# Fitting a minibinder to a TonB domain protein

The target is a TonB C-terminal domain-containing protein from Chryseobacterium.

Target sequence: MMIKGLRLLMILMFSFVFSQEERIQAQIDKPQREISKDSIYTMTEQGAEFPGGLDKFRQEFSKNFDISVIKGKGLFSCELTFVILENGQIINVEAKGNDRSFNAEAIRALNSMKNKVWKPGKINGEPVKSRYKIPFKINFE

Starting binder, 72 residues: QKLSEEFWEKFFKQAENNGIDPELFAEMSKEEILEIINQYLELQGLDPSKYPGAYDEFLKFYKKKLEELANQ

Backbone model:
């Protein structure tokens, strides 16, 4: 079901809140955005992107993931975190989850994809280092 | 100072553009979420120190966002 009423409510917005926000932003001089070569950004103006998007990333990651490392049944999950450099290469792959073998294989599988060059994140049109987080879950029977 | 509902809608959209699907926030600490909020405020030219209630506002609109997704 499409919740058109809820989206219209958000668009119509409580006018006093919108009026306040618009007035503040209209009167503030746009401060200079600083870009540090050593900073790693989680939020950028243009987000980093795998070639073909997240669907393509998940498809290729799943092909590289060795499912035989999963022992037991149920939901296995981790959060993959990595840094995408200005040139689109990834470094510092980590996995946070409750199963060590699952996490280790997720890290290995992602590292096997380092030959796939990402589009880097950008601020003011300049490539920056960005941190990317992707959940990975398998329900294993 | 308070931030508009439109600000938070744009925040969640920009987070998705940075690979942060809404469900991912549930796996983050308050400190991680605040870092993301503050970075977005800076991208919008706003001083984070002027929005001390931003985390509580985030929680309010995050709950709304999750309810929208659950109805789809």
């Amino acid at each position: 079901m499409m919740i058109k009423g809820l989206r219209l409510l958000m668009i119509l917005m409580f006018s006093f809140v919108f009026s306040q926000e618009e007035r503040i932003q209209a009167q503030i001089d746009k401060p200079q955005r600083e870009i540090s070569k050593d900073s790693i950004y989680t939020m950028t103006e243009q987000g980093a992107e795998f070639p073909g998007g997240l669907d393509k990333f998940r498809q290729e990651f799943s092909k590289n993931f060795d499912i035989s490392v999963i022992k037991g049944k149920g939901l296995f999950s981790c959060e993959l975190t990595f840094v995408i450099l200005e040139n689109g290469q990834i470094i510092n792959v980590e996995a946070k989850g409750n199963d060590r073998s699952f996490n280790a294989e997720a890290i290995r599988a992602l590292n096997s994809m380092k030959n796939k060059v990402w589009k880097p994140g950008k601020i003011n049109g300049e490539p920056v280092k960005s941190r990317y987080k992707i959940p990975f879950k398998i329900n294993f029977e | 100072q308070k931030l508009s509902e439109e600000f938070w809608e744009k925040f969640f959209k920009q987070a998705e553009n940075n690979g942060i699907d809404p469900e991912l926030f549930a796996e983050m600490s308050k400190e991680e979420i605040l870092e993301i909020i503050n970075q977005y405020l800076e991208l919008q030219g706003l001083d984070p120190s002027k929005y001390p209630g931003a985390y509580d506002e985030f929680l309010k609109f995050y709950k709304k966002k999750l309810e929208e997704l659950a109805n789809q």

The site centres on a target loop running from Thr42 to Glu45, which the binder meets with helices 1 and 3. The binder also touches Lys133 on a target strand.

Every structure and outcome here reflects a computer prediction of the interface, not a laboratory measurement. Each mutant is made from the current lead, the best binder so far, and compared with it. A substitution carries forward only where stated.

## The charged strands

Problem: Is E32R predicted to make the binder less effective?

Solution: Yes, far less. Binder Glu32 in helix 3 forms a salt bridge with target Lys133, whereas the arginine mutant cannot be placed reliably. Replacing attraction with repulsion is the likely cause.

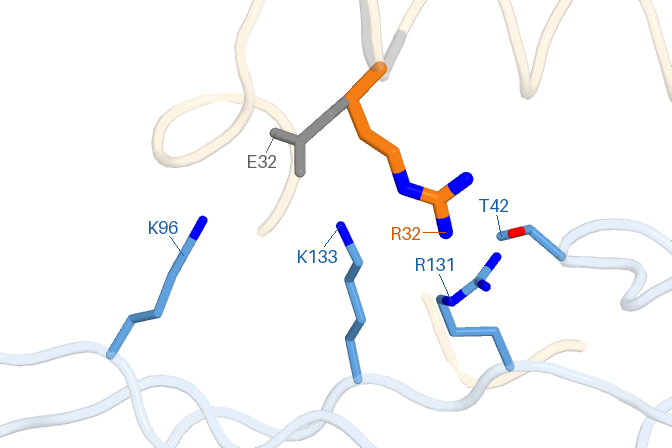
E32R overlaid on the earlier pose near target Arg131 and Lys133, with the old side chain gray, the new one orange and target residues blue. Only one of the repeated predictions is pictured each time, with dashes for its possible hydrogen bonds; the text follows the consensus of the predictions, so the two can differ.

Problem: Is E27Q expected to enhance or reduce affinity?

Solution: Neither. Binder Glu27 in helix 2 lies near the like-charged target Glu79, which glutamine only grazes in a shifted pose. Removing this apparent repulsion brings no clear benefit.

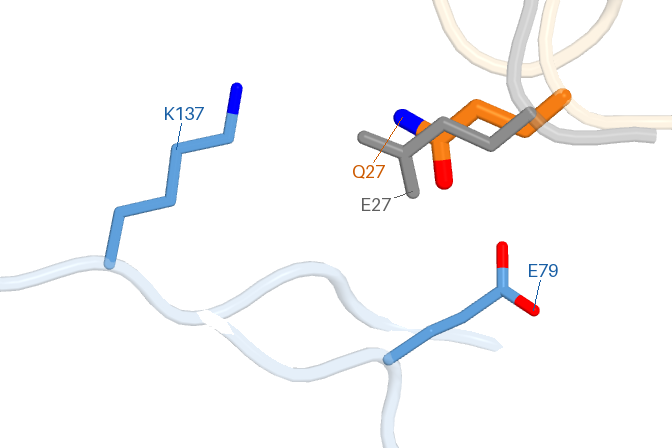
E27Q beside target Glu79 and Lys137.

## The central loop and its surroundings

Problem: What does G19W do to predicted affinity?

Solution: It raises it, and this mutant becomes the current lead. Gly19, in a binder loop, hardly reaches the target. With a shift in pose, tryptophan rests against target Leu54, Trp118, Tyr132 and Ile134 and hydrogen-bonds to the Ala48 backbone. Reaching this hydrophobic patch probably helps.

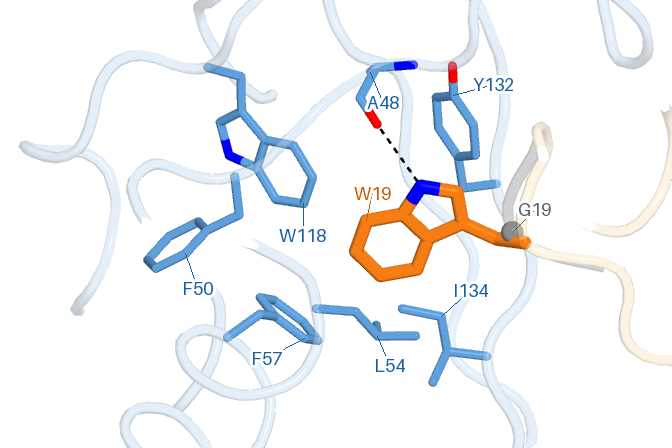
G19W among target Ala48, Leu54, Trp118, Tyr132 and Ile134.

Problem: Does N18I weaken modelled binding?

Solution: Yes, greatly. Binder Asn18 in helix 1 hydrogen-bonds to both the backbone and side chain of target Thr44. Isoleucine touches target Met43 and Gly47 but has no polar group for those bonds. Binder Trp19 also loses its bond to target Ala48.

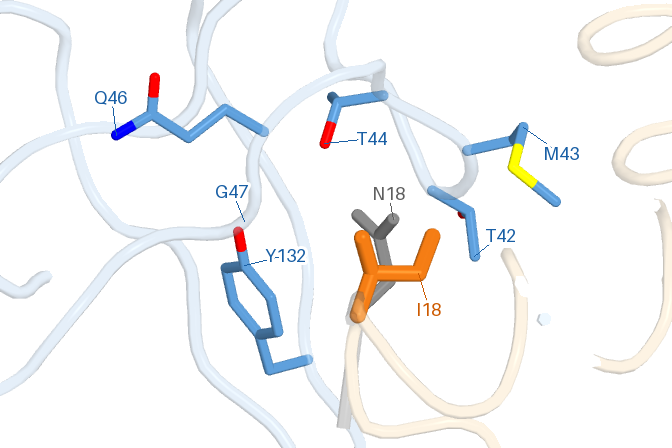
N18I beside target Met43, Thr44 and Gly47.

Problem: Should we expect L43Y to enhance or reduce affinity?

Solution: Reduce it. Binder Leu43 in helix 3 sits against target Met43, Thr44, Glu45 and Ile123. Tyrosine keeps these neighbours and adds a hydrogen bond to the Thr44 backbone, so the contacts leave the decline unexplained.

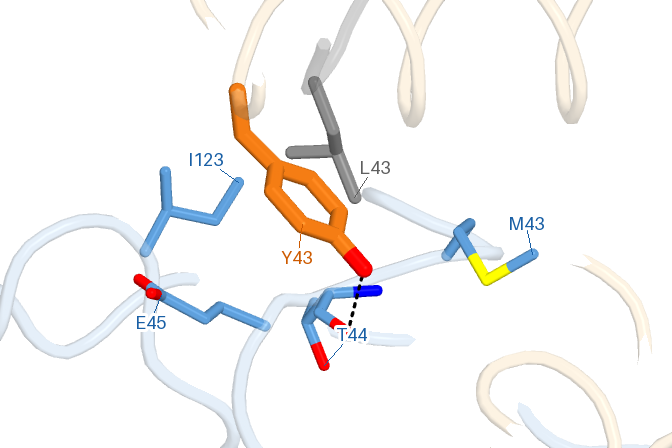
L43Y with target Met43, Thr44, Glu45 and Ile123.

Problem: What does N18D do to computed affinity?

Solution: It lowers it. Aspartate preserves asparagine's bonds to target Thr44, although binder Gln14 loses its bond to the target Glu45 backbone. The cost may lie in burying a negative charge against the loop.

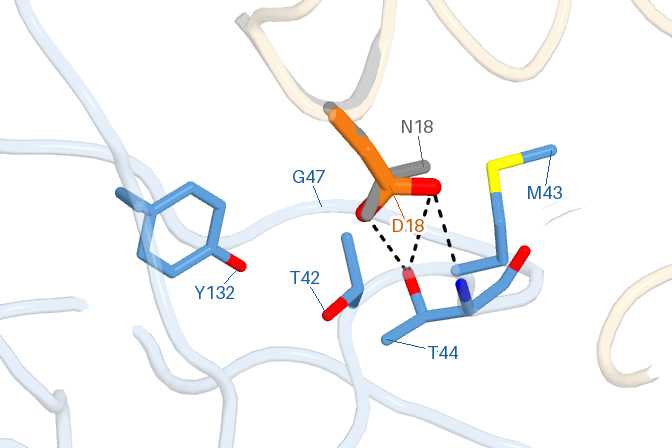
N18D near target Thr42, Met43 and Thr44.

Problem: Is Q39E predicted to render the binder less effective?

Solution: No, more effective, and it joins G19W in the current lead. Like binder Gln39 in helix 3, glutamate hydrogen-bonds to the backbone of target Thr42 and Met43, but its packing extends beyond Thr42 to Tyr41 and Met43. A carboxylate may accept hydrogen bonds from the backbone more strongly than an amide does.

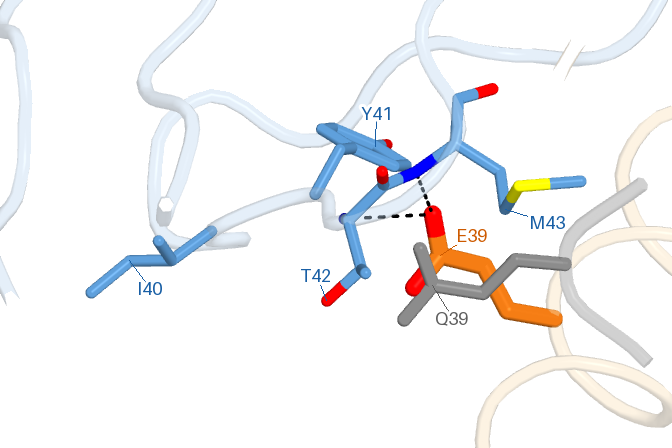
Q39E beside target Tyr41, Thr42 and Met43.

Problem: Is G45I expected to be affinity-enhancing or affinity-reducing?

Solution: Strongly reducing. Gly45, in a binder loop, just brushes target Pro31 and Arg33, and the mutant finds no convincing placement. The loop may need glycine's small size or backbone freedom.

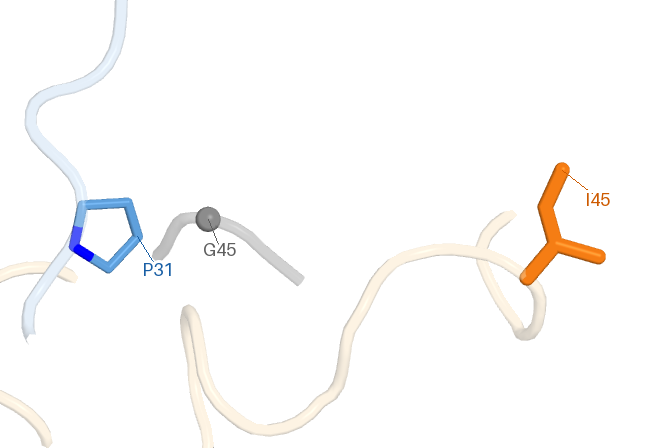
G45I overlaid on the earlier pose near target Pro31.

Problem: How does Q14K affect predicted affinity?

Solution: It reduces it. Binder Gln14 in helix 1 hydrogen-bonds to the backbone of target Met43 and Thr44, while lysine bonds to that of Glu45 instead. An amide, able to both donate and accept, seems the better match.

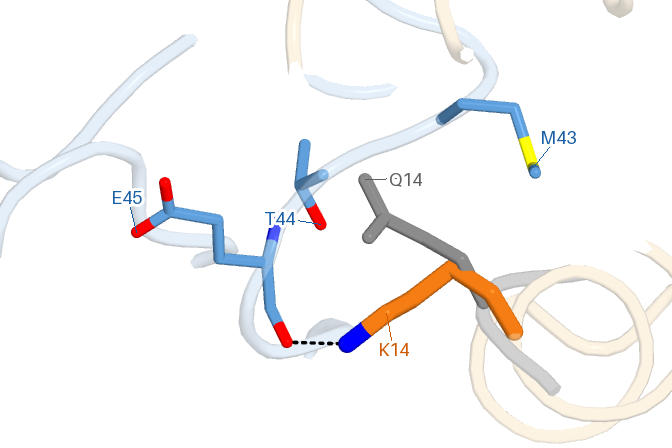
Q14K alongside target Met43, Thr44 and Glu45.

Problem: Does E39I impair modelled binding?

Solution: Yes, severely. Isoleucine gives up binder Glu39's bonds to the target Thr42 and Met43 backbone, keeping only contact with Met43 as the pose shifts. Those bonds probably anchor helix 3.

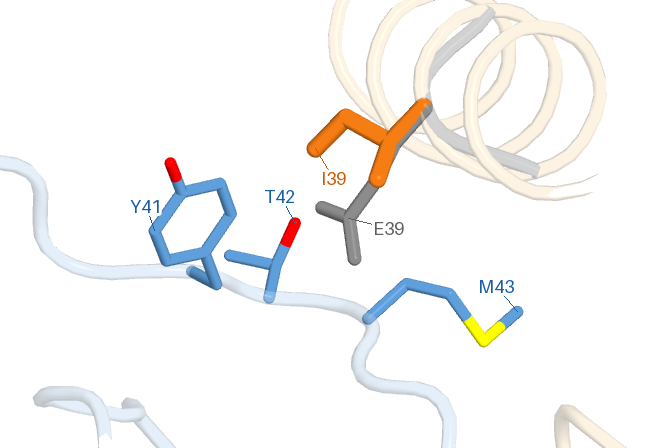
E39I near target Tyr41, Thr42 and Met43, with the old binder overlaid on the new pose.

Problem: Is Y40L expected to enhance or reduce affinity?

Solution: Reduce it. Binder Tyr40 in helix 3 lies against target Met43, which leucine scarcely reaches, and binder Leu43 loses contact with that methionine too. The aromatic ring appears to help enclose it.

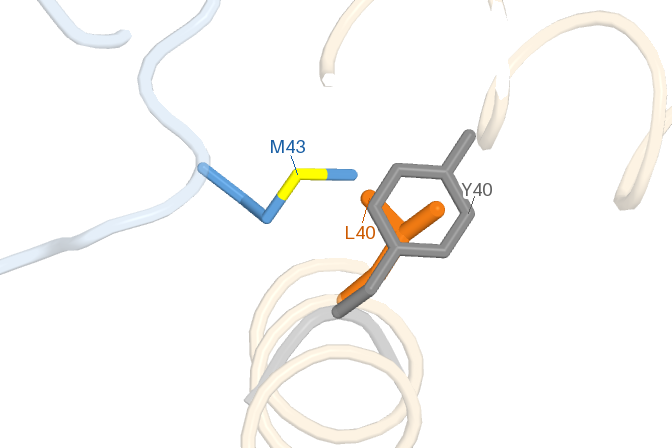
Y40L beside target Met43.

## The end of helix 3 and the binder's loops

Problem: What does G45Y do to predicted affinity?

Solution: It lowers it sharply. Where binder Gly45 skims target Pro31 and Arg33, tyrosine meets target Thr81 and Arg131 in a different pose. As with isoleucine, bulk here seems incompatible with the original arrangement.

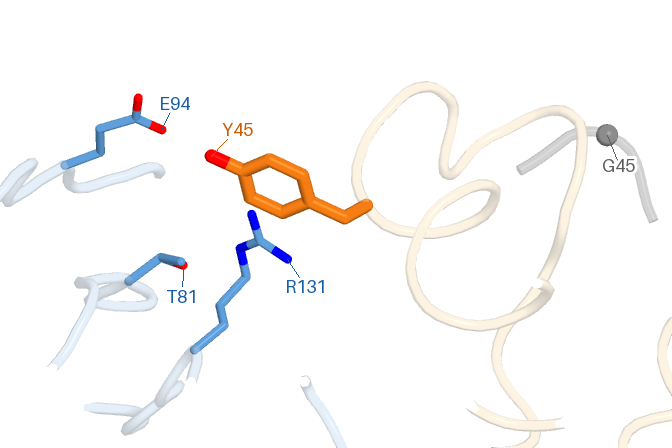
G45Y near target Thr81, Glu94 and Arg131, with the old binder overlaid on the new pose.

Problem: Is L43A predicted to make the binder less effective?

Solution: Yes. In the current lead, binder Leu43 touches target Arg33, Tyr41, Met43 and Ile123. Alanine holds no lasting contact, and the pose moves. Since tyrosine also fares worse, a medium-sized hydrophobic residue may fit best.

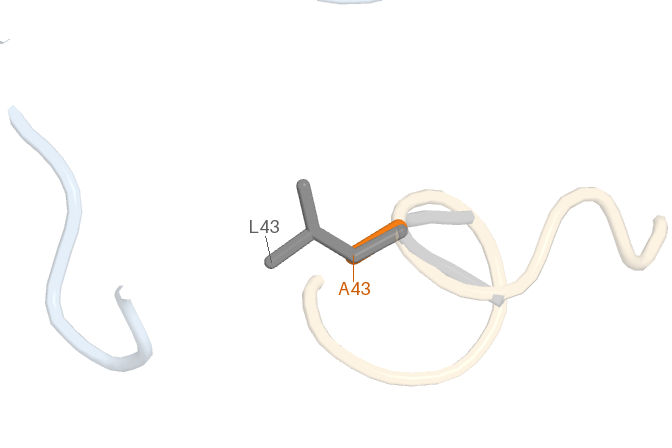
L43A with the old binder overlaid on the new pose and no target residue near enough to draw.

Problem: Should we expect I20H to enhance or reduce affinity?

Solution: Reduce it, by a lot. Ile20, in a binder loop, only grazes target Thr42, while histidine hydrogen-bonds to its backbone. However, binder Gln14 and Asn18 lose some contacts with the target loop, so histidine may disturb its neighbours' fit.

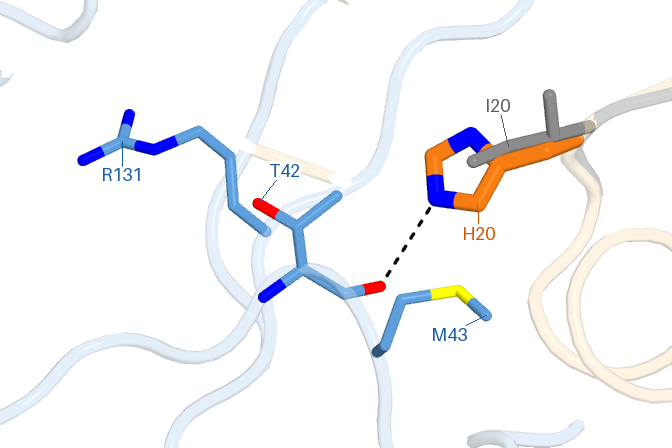
I20H near target Thr42, Met43 and Arg131, with the old binder overlaid on the new pose.

Problem: What does W19D do to computed affinity?

Solution: It leaves it about the same, so the binder keeps Trp19. Aspartate loses much of the hydrophobic packing but still touches target Leu54 and Tyr132, and it hydrogen-bonds to the latter. That bond may compensate, suggesting that bulk is not the only way to use this patch.

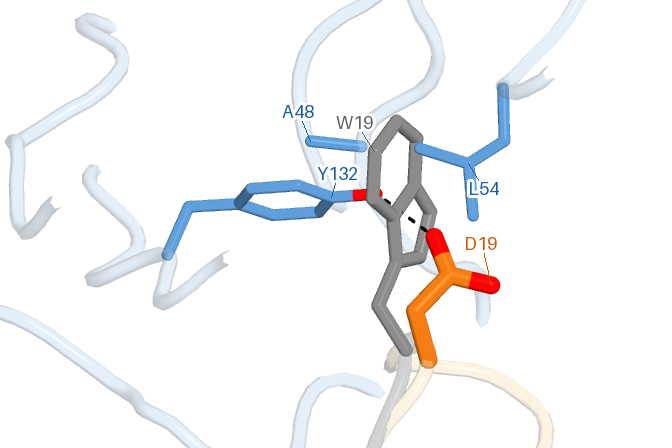
W19D near target Ala48, Leu54 and Tyr132, with the old binder overlaid on the new pose.

## Helices 1 and 2

Problem: Does N18E weaken predicted binding?

Solution: Yes, drastically. Binder Asn18 fits against target Thr42, Met43 and Thr44, but the glutamate mutant has no dependable pose. It probably combines aspartate's charge penalty with excess length.

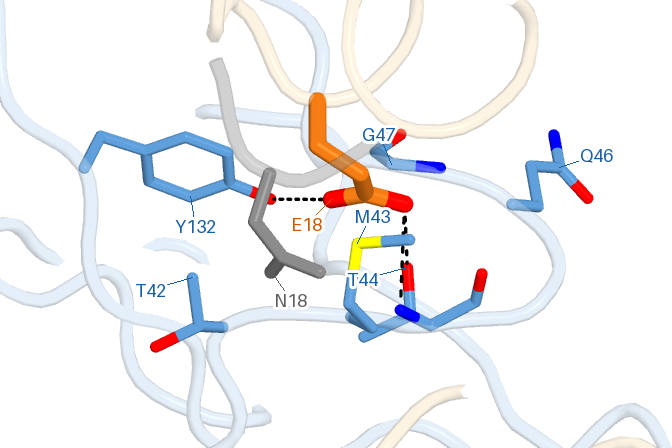
N18E with target Thr42, Met43 and Thr44.

Problem: Is A15W expected to be affinity-enhancing or affinity-reducing?

Solution: Greatly reducing. Binder Ala15 in helix 1 nestles against target Met43, and with tryptophan the binder's placement becomes uncertain. There is probably no room for so large a ring.

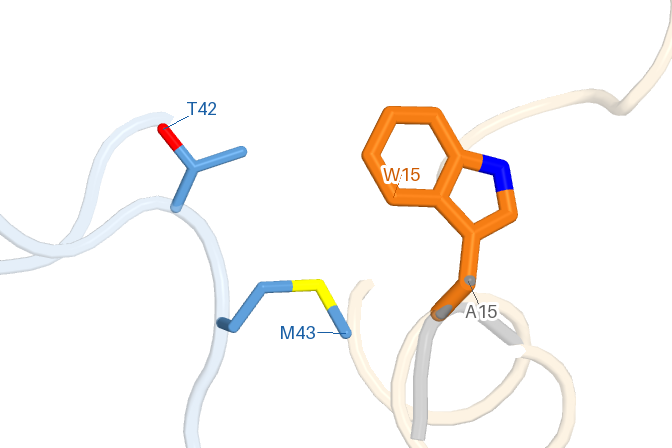
A15W beside target Thr42 and Met43.

Problem: What does P22A do to predicted affinity?

Solution: It raises it, and this mutant becomes the current lead. Neither residue makes lasting target contact from this helix 2 position. Elsewhere, binder Leu24 gains contact with target Lys133 and binder Glu27 forms a salt bridge with target Lys137, while hydrogen bonds to target Ala48 and Arg33 disappear. Removing proline may let helix 2 settle against the strand.

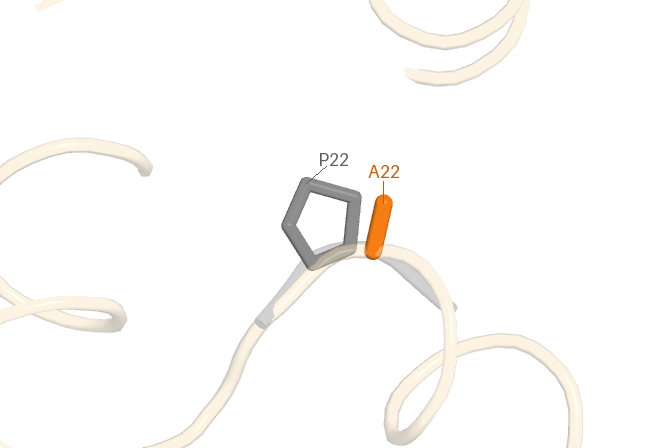
P22A, with no target residue near enough to draw.

## The whole interface

The best design carries G19W, P22A and Q39E. It is predicted to bind far better than the start, and its interface is modelled with confidence.

Final binder: QKLSEEFWEKFFKQAENNWIDAELFAEMSKEEILEIINEYLELQGLDPSKYPGAYDEFLKFYKKKLEELANQ

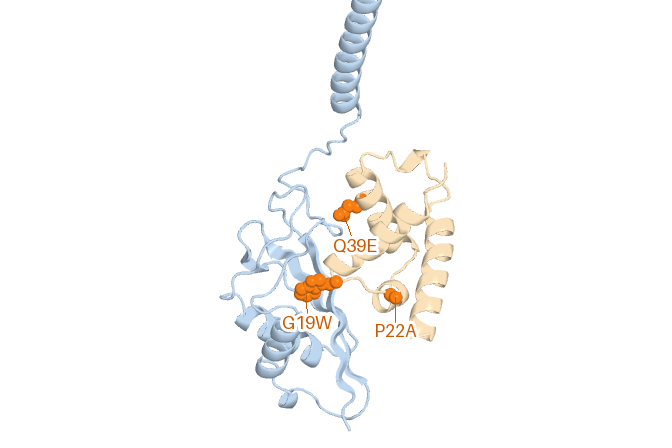
The final complex, with the target pale blue, the binder pale orange and the G19W, P22A and Q39E side chains as orange spheres.

The predictions favor a binder that hydrogen-bonds to the backbone of target Thr42 to Thr44, using neutral amides at binder positions 14 and 18 and glutamate at 39. They also favor surrounding target Met43 with the binder's small Ala15, aromatic Tyr40 and medium-sized Leu43, alongside the untested Phe11 and Ile36.

Beyond that loop, they favor an acidic binder residue 32 facing target Lys133, and a side chain at binder position 19 that reaches target Leu54 and Tyr132. In the binder's own framework, they prefer Ile20, Ala22 and Gly45. They disfavor positive charge at binder positions 14 and 32, negative charge at 18, hydrophobic replacements at 18 and 39, and bulk at 15 and 45.